An arginine on a surface loop marks the site on this target, a DUF2384 domain-containing protein from Gammaproteobacteria. Nearby lie a hydrophobic patch and several charged side chains. The binder is a 77-residue minibinder that meets this surface mainly with its second helix. Every structure and binding outcome here is a computational prediction, not an experimental measurement.

Target sequence: MKQFTLPATPVTPERLWQFAGLTSADGVLLMGQIDAGLEGSVASRIVSWARITQADLRHMTGIPGTTFTRGLKNRFTAEQSERLVRFIRVMDRAVELFEGDREKALQWLNEPARALGNQKPGDLVSSETGAYEVLKLITRLEHGVYS

Starting binder: SAAARLARRLLRRAEREYRRRKRRIKRAIARVRRAIRRVGGGPEGEALERELAALLRQLSSNKARYVAALEELGPQD

The starting binder is the first lead, and each design is made from, and compared with, the current lead.

What happens to binding when the binder carries L11I/L59Y/K63R? L11, on the first helix, rests against target V145. On the second helix, L59 lies against target E99, while K63 forms a salt bridge to E99 and a hydrogen bond to the target backbone at L97. Binding probably deteriorates sharply, and the mutations are dropped. The model cannot place this binder reliably. The larger tyrosine and arginine may crowd the area around E99, but no single mutation can be blamed.

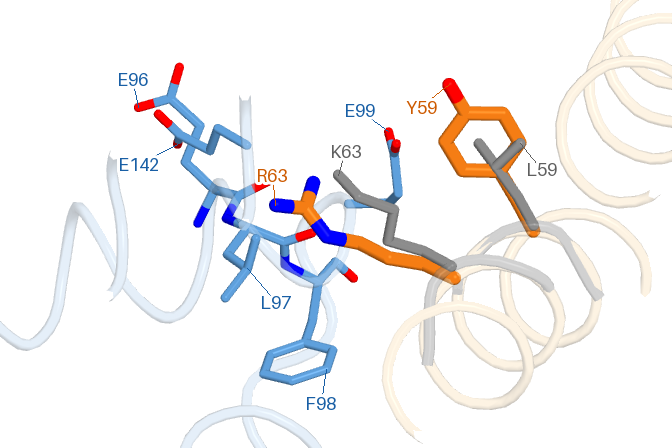
K63R and L59Y overlaid on the earlier pose near target L97, F98 and E99, with old side chains gray, new ones orange and target residues blue. Here and below, any dashes link polar atoms that lie close in one sampled model; a bond that most other predictions lack is treated as absent in the text.

What verdict would you give Y66F, where the second-helix tyrosine sits against target G144? Favorable: predicted binding goes up, and this becomes the current lead. F66 only grazes G144, while binder E15 now meets target V145. Losing the hydroxyl may suit a spot where it has no hydrogen-bond partner on the target, though the contacts do not clearly explain the gain.

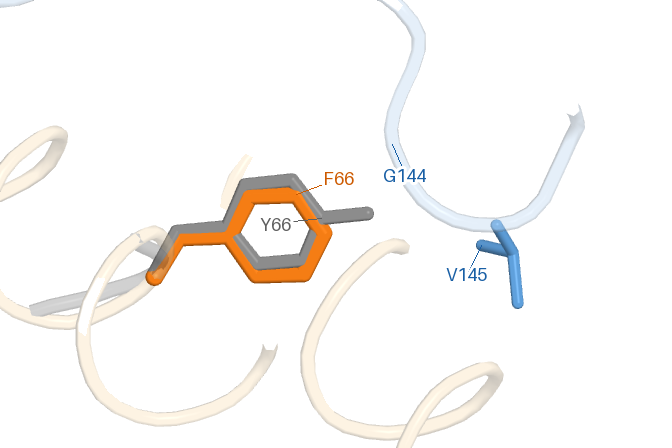
Y66F beside target G144 and V145.

I'm worried S61T/E72R/Q76V might wreck binding. Should I be? S61 only brushes target K104, and E72 and Q76, at the end of the second helix and in the tail beyond, make slight contact with the target's loop arginine, R114. No, the model expects a large improvement, and all three are carried forward. T61 hydrogen-bonds to K104, V76 lies against R114, and the backbones of binder R72 and G74 hydrogen-bond to R114. A better-seated tail is a plausible reason, though the credit belongs to the set.

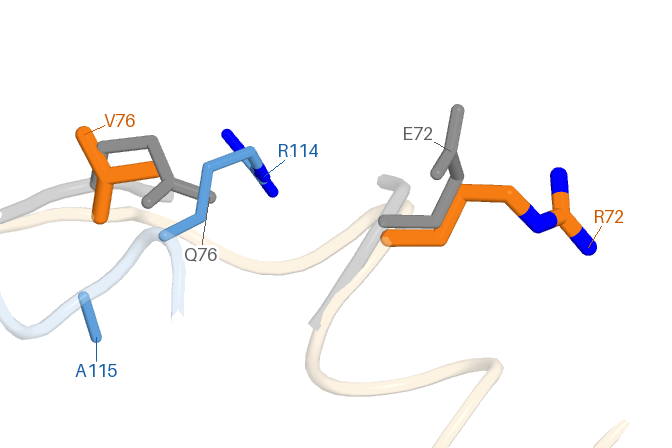
Q76V and E72R near target R114 and A115.

Is L73Q likely to be harmful, given that this leucine at the end of the second helix hardly reaches target R114? Yes, binding is predicted to weaken, so L73 stays. Q73 is just as peripheral, and binder R12 gains contact with target V145. However, R114 loses its hydrogen bonds to the binder backbone at E71 and G74, along with its contact with V76. The leucine may help hold the tail in shape.

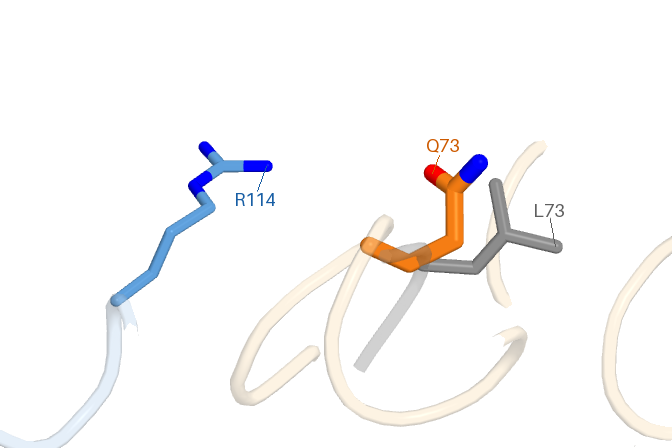
L73Q near target R114.

What happens to binding with T61E, which replaces the threonine hydrogen-bonded to target K104? It probably stays level, and the current lead keeps T61. Despite its opposite charge, E61 scarcely reaches the lysine, and binder E71 loses contact with target L141. Either the threonine's hydrogen bond is worth little, or general charge attraction makes up for it.

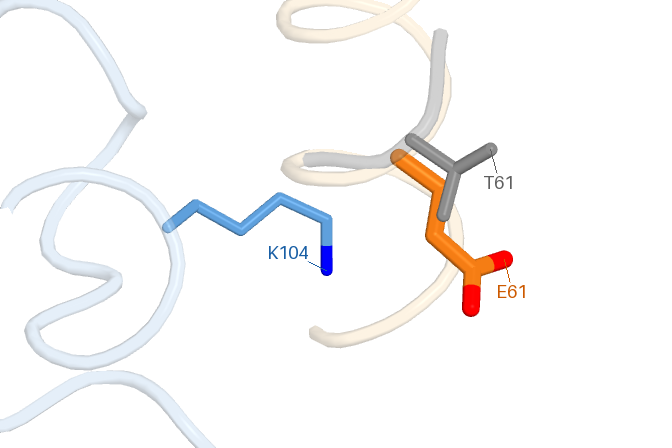
T61E beside target K104.

What verdict would you give L11Y/S60E/K63T? L11 skims target V145, S60 in the second helix hydrogen-bonds to target D101 and K104, and K63 holds target L97 and E99. Strongly unfavorable: predicted binding falls far, and the design is discarded. No dependable complex emerges. Glutamate would bring negative charge close to D101, and threonine is probably too short to make the lysine's bonds, so there is more than one suspect.

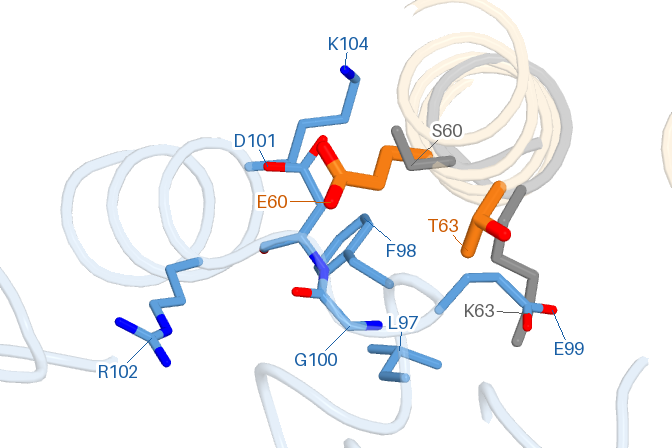
K63T and S60E overlaid on the earlier pose near target L97, E99, D101 and K104.

Should I worry about L59N/S60Q/A64S? L59 touches target E99, S60 bonds to target D101 and K104, and A64, one helical turn on, nestles against target F98 and K104. Yes, binding is predicted to worsen greatly, and the current lead stands. The model finds no convincing way to dock the binder. Glutamine may be too long for position 60, and serine puts a polar group against an aromatic ring, but this design cannot separate the effects.

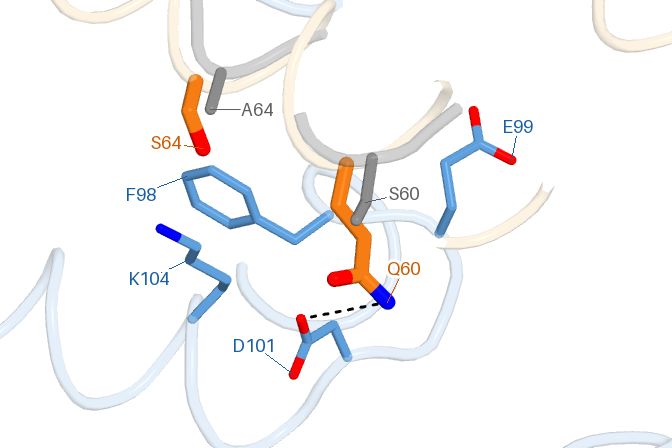
S60Q and A64S near target F98, E99, D101 and K104.

Is L59M/A64D/F66Y likely to be harmful? L59 rests on target E99, A64 on target F98 and K104, and F66 lightly meets target G144. Yes, the predicted loss is large, and none of the three is kept. The binder's placement is too uncertain to read contacts from. A64D is a reasonable suspect, since pressing a charge against F98 would cost it the water that stabilizes it.

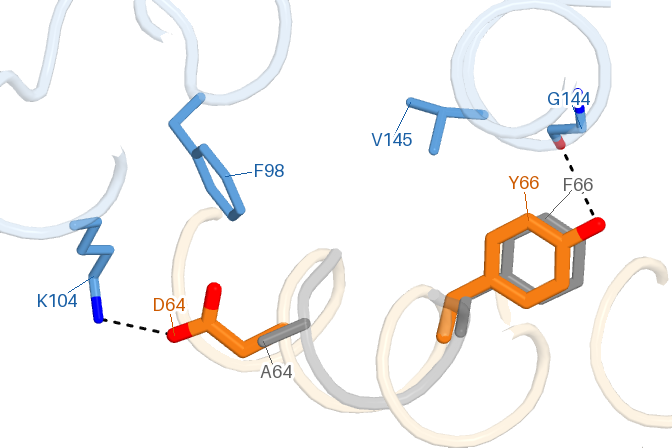
A64D and F66Y near target F98, K104, G144 and V145.

What happens when the binder carries E15W/T61D/L70A? E15, on the first helix, grazes target V145, T61 hydrogen-bonds to target K104, and L70, on the second helix, covers target L141, G144 and V145. Binding probably improves, and this is the new current lead. W15 spreads across target E142, H143 and G144, D61 forms a salt bridge with K104, and A70 just brushes L141. Binder K63 gains contact with target F98, and binder E71 trades its hydrogen bond to target W108 for one to the R114 backbone. The broad ring may take over surface that the leucine gives up, though the three mutations act together here.

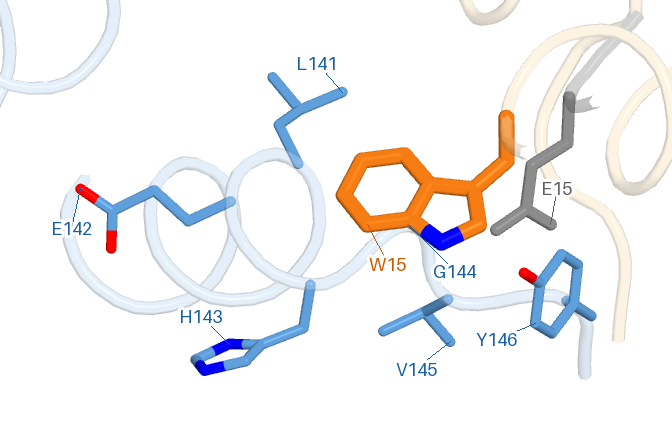
E15W beside target E142, H143, G144 and their neighbors.

What verdict would you give W15I, which replaces the ring lying across target E142, H143 and G144? Unfavorable: computed binding goes down, so W15 remains. Isoleucine reaches only G144, and the binder shifts on the target. This single mutation suggests that being hydrophobic is not enough here, and that the breadth of the tryptophan matters.

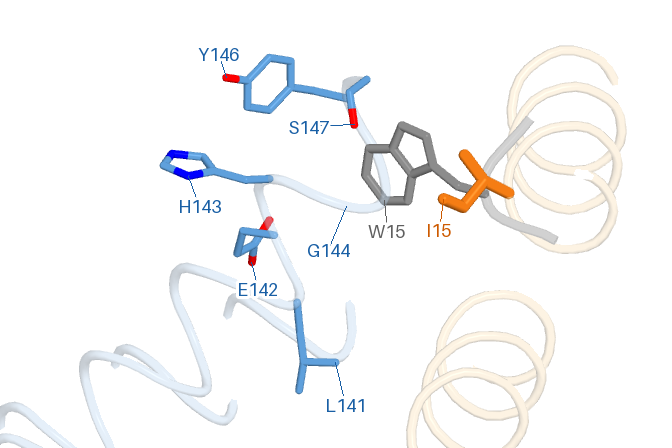
W15I near target E142, H143 and G144.

Should I worry about D77E, when the binder's last residue has no lasting contact with the target? No, the prediction leaves binding about where it is, and the current lead is unchanged. E77 makes only glancing contact with target R114. A slightly longer acid on a presumably mobile chain end seems to add little.

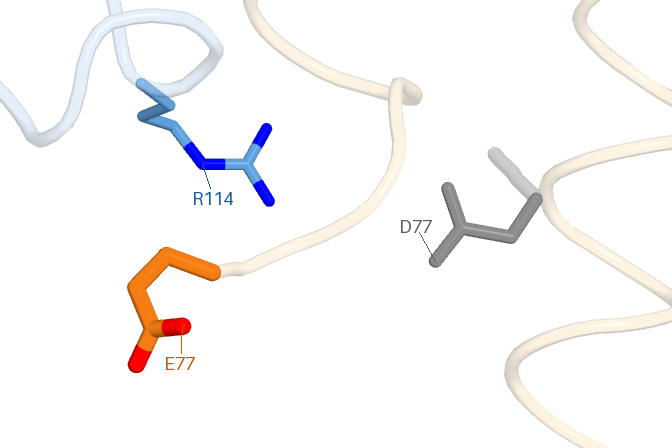
D77E near target R114, with the old binder laid onto the new pose.

Is G74E likely to be harmful, where the tail glycine only skims target R114? No, it is predicted to be neutral, and it is not adopted. E74 lies against target R114 and A115, and its backbone hydrogen-bonds to R114. The extra contacts bring no clear benefit, perhaps because the site is exposed to water and no salt bridge forms.

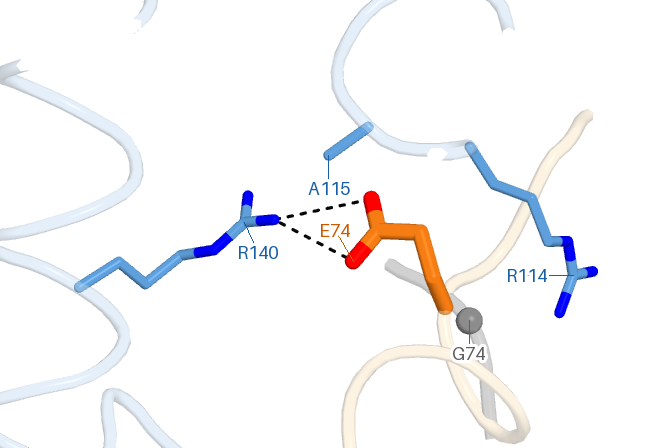
G74E near target R114, A115 and R140.

What happens to binding with R12P/L59A/K63R? R12, in the first helix, brushes target Y146, and L59 touches target E99. K63 lies on target L97 and F98 and hydrogen-bonds to the L97 backbone. Binding probably deteriorates, and the set is dropped. A59 still meets E99, and R63 keeps the lysine's contacts while adding a bond to the target backbone at L141. But P12 has no stable contact, and binder K22 loses its salt bridge to E99. Proline may distort the first helix, which carries both W15 and K22, although the other mutations could contribute.

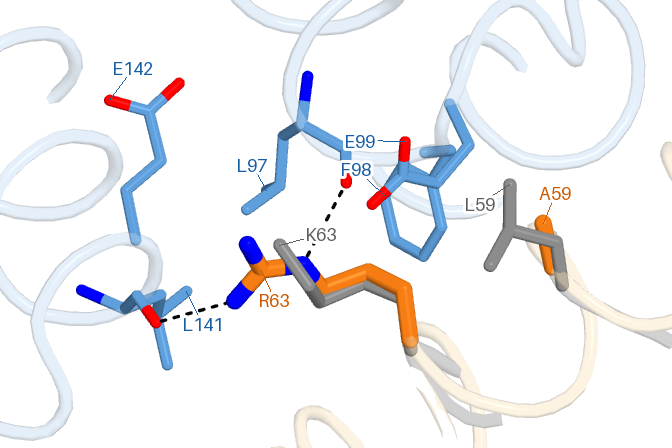
K63R and L59A near target L97, F98, E99 and L141.

What verdict would you give R8W/S60D/E71A? R8, on the first helix, hardly meets target Y146, and S60 bonds to target D101 and K104. E71, late in the second helix, lies along target A113 and R114 and hydrogen-bonds to R114. Strongly unfavorable: predicted binding drops steeply, and the current lead stays. The model settles on no trustworthy arrangement. D60 could repel D101, and alanine removes most of the side chain that fits against the target loop, so either might be responsible.

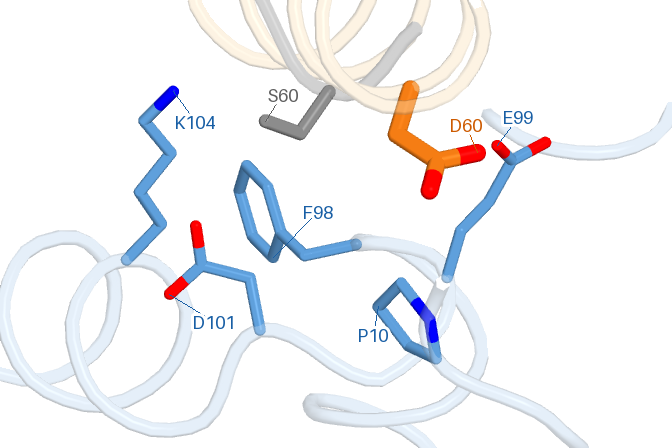
S60D near target F98, E99, D101 and K104.

I'm worried S60Q alone might wreck binding, since the serine fits against target D101 and K104 and hydrogen-bonds to both. Should I be? Yes, binding is predicted to worsen greatly, so S60 is retained. Glutamine gives up both bonds and reaches the target backbone at E99 instead. The binder shifts: K63 moves from target F98 toward E99, and V67 from target L141 toward L97. The position apparently has room only for a small polar side chain, which could also help explain the earlier losses with S60E and S60Q among other mutations.

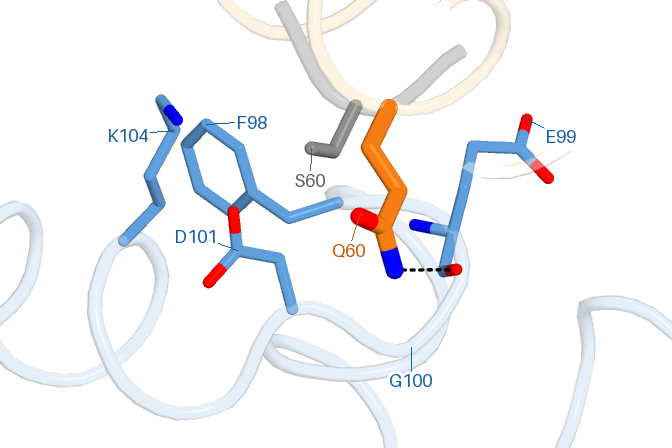
S60Q near target E99, D101 and K104.

Is A70D/E71R/V76I likely to be harmful? A70 grazes target L141, E71 holds target A113 and R114, and V76 now has no consistent contact. No, the modelled effect is neutral, and the current lead is kept. D70 forms a salt bridge with target R140, R71 forms another with target E111 while keeping a backbone bond to R114, and I76 meets R114. Meanwhile, binder K63 loses its hydrogen bond to target L97, and binder R72 loses its bond to R114. The gains and losses may cancel.

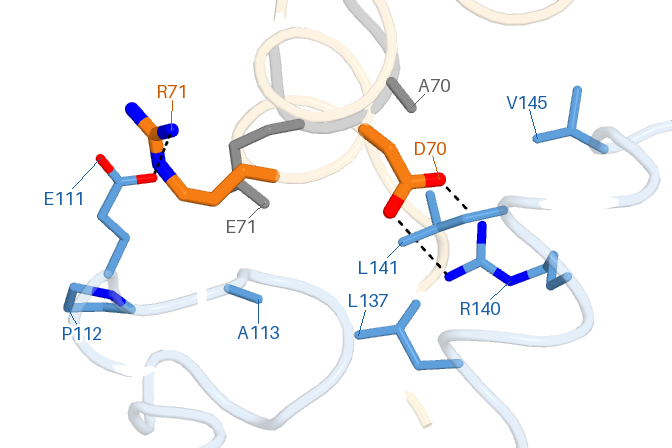
E71R and A70D near target E111, P112, A113, R140 and L141.

What happens when the binder carries L59H/F66Y/V76I? L59 rests on target E99, F66 skims target L141 and G144, and V76 makes no regular contact. Binding probably stays level, and the mutations are not carried forward. H59 hydrogen-bonds to E99 as binder K22 loses its salt bridge there, possibly an even trade. Y66 and I76 touch the target only lightly. Tyrosine at 66 is tolerated in this company, so the earlier advantage of phenylalanine may depend on its surroundings.

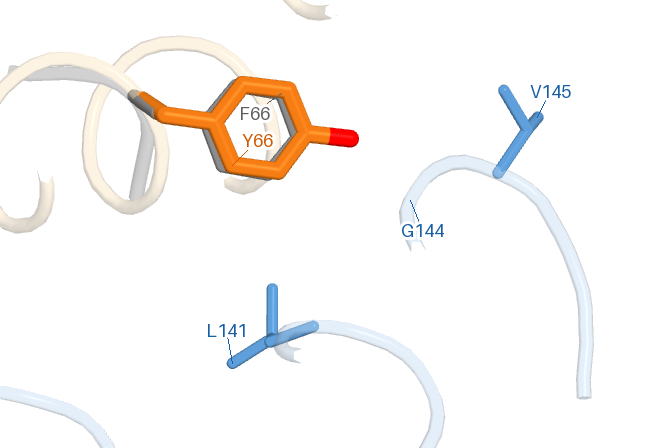
F66Y near target L141, G144 and V145.

What verdict would you give W15N/F66L/P75Q? W15 covers target E142, H143 and G144, F66 brushes target L141 and G144, and P75 in the tail grazes target A115. Unfavorable: predicted binding goes down, and the design is set aside. N15 hydrogen-bonds to the target backbone at V145, L66 also meets V145, and Q75 finds no lasting partner. Binder V76 gains contact with target R140 and L141, while V67 loses L141. Losing the broad ring is a likely cause, in line with W15I, though it is not isolated here.

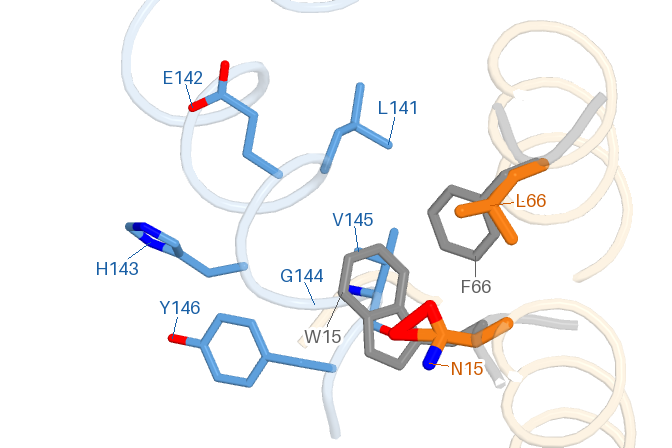
W15N and F66L near target residues L141 through Y146.

The best design overall is the one made with E15W/T61D/L70A. Relative to the start it carries E15W/S61D/Y66F/L70A/E72R/Q76V, and it is predicted to bind far better, with an interface the model is confident about.

Final binder: SAAARLARRLLRRAWREYRRRKRRIKRAIARVRRAIRRVGGGPEGEALERELAALLRQLSDNKARFVAAAERLGPVD

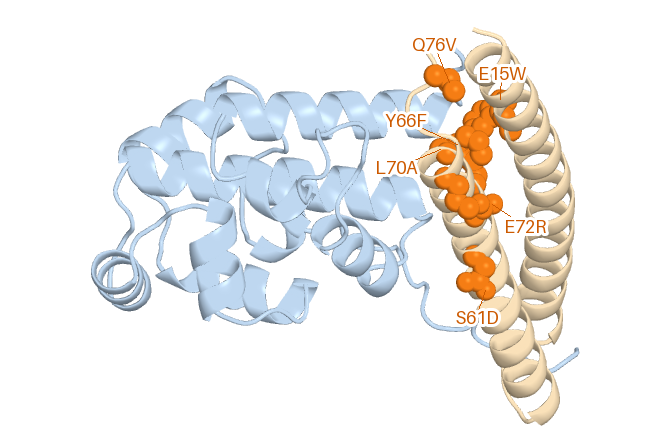
The final complex, with the target pale blue, the binder pale orange and side chains that differ from the start shown as orange spheres.

So what does this target want from a binder? The predictions most clearly favor a small hydrogen-bonding serine at binder position 60, against target D101 and K104, and a broad tryptophan at 15, across target E142 to G144. The best design also places compact nonpolar A64 and V67 on the target's F98 and L141 patch, with K63 reaching the L97 backbone, though none of these is tested alone. At the edges, D61 pairs with target K104, and K22 with target E99. The binder backbone at 71 and 72 holds target R114, apparently helped by L73. Phenylalanine has a context-dependent edge at 66, while tail positions 74 and 77 tolerate glutamate without gaining from it.

The predictions argue against a longer side chain at 60, a smaller one at 15 and glutamine at 73. With less certainty, because the mutations come in groups, they also disfavor acids at 60, polar residues at 64, replacing K63 and proline within the first helix. Added hydrogen bonds or salt bridges do not reliably improve predicted binding, especially when they displace existing ones.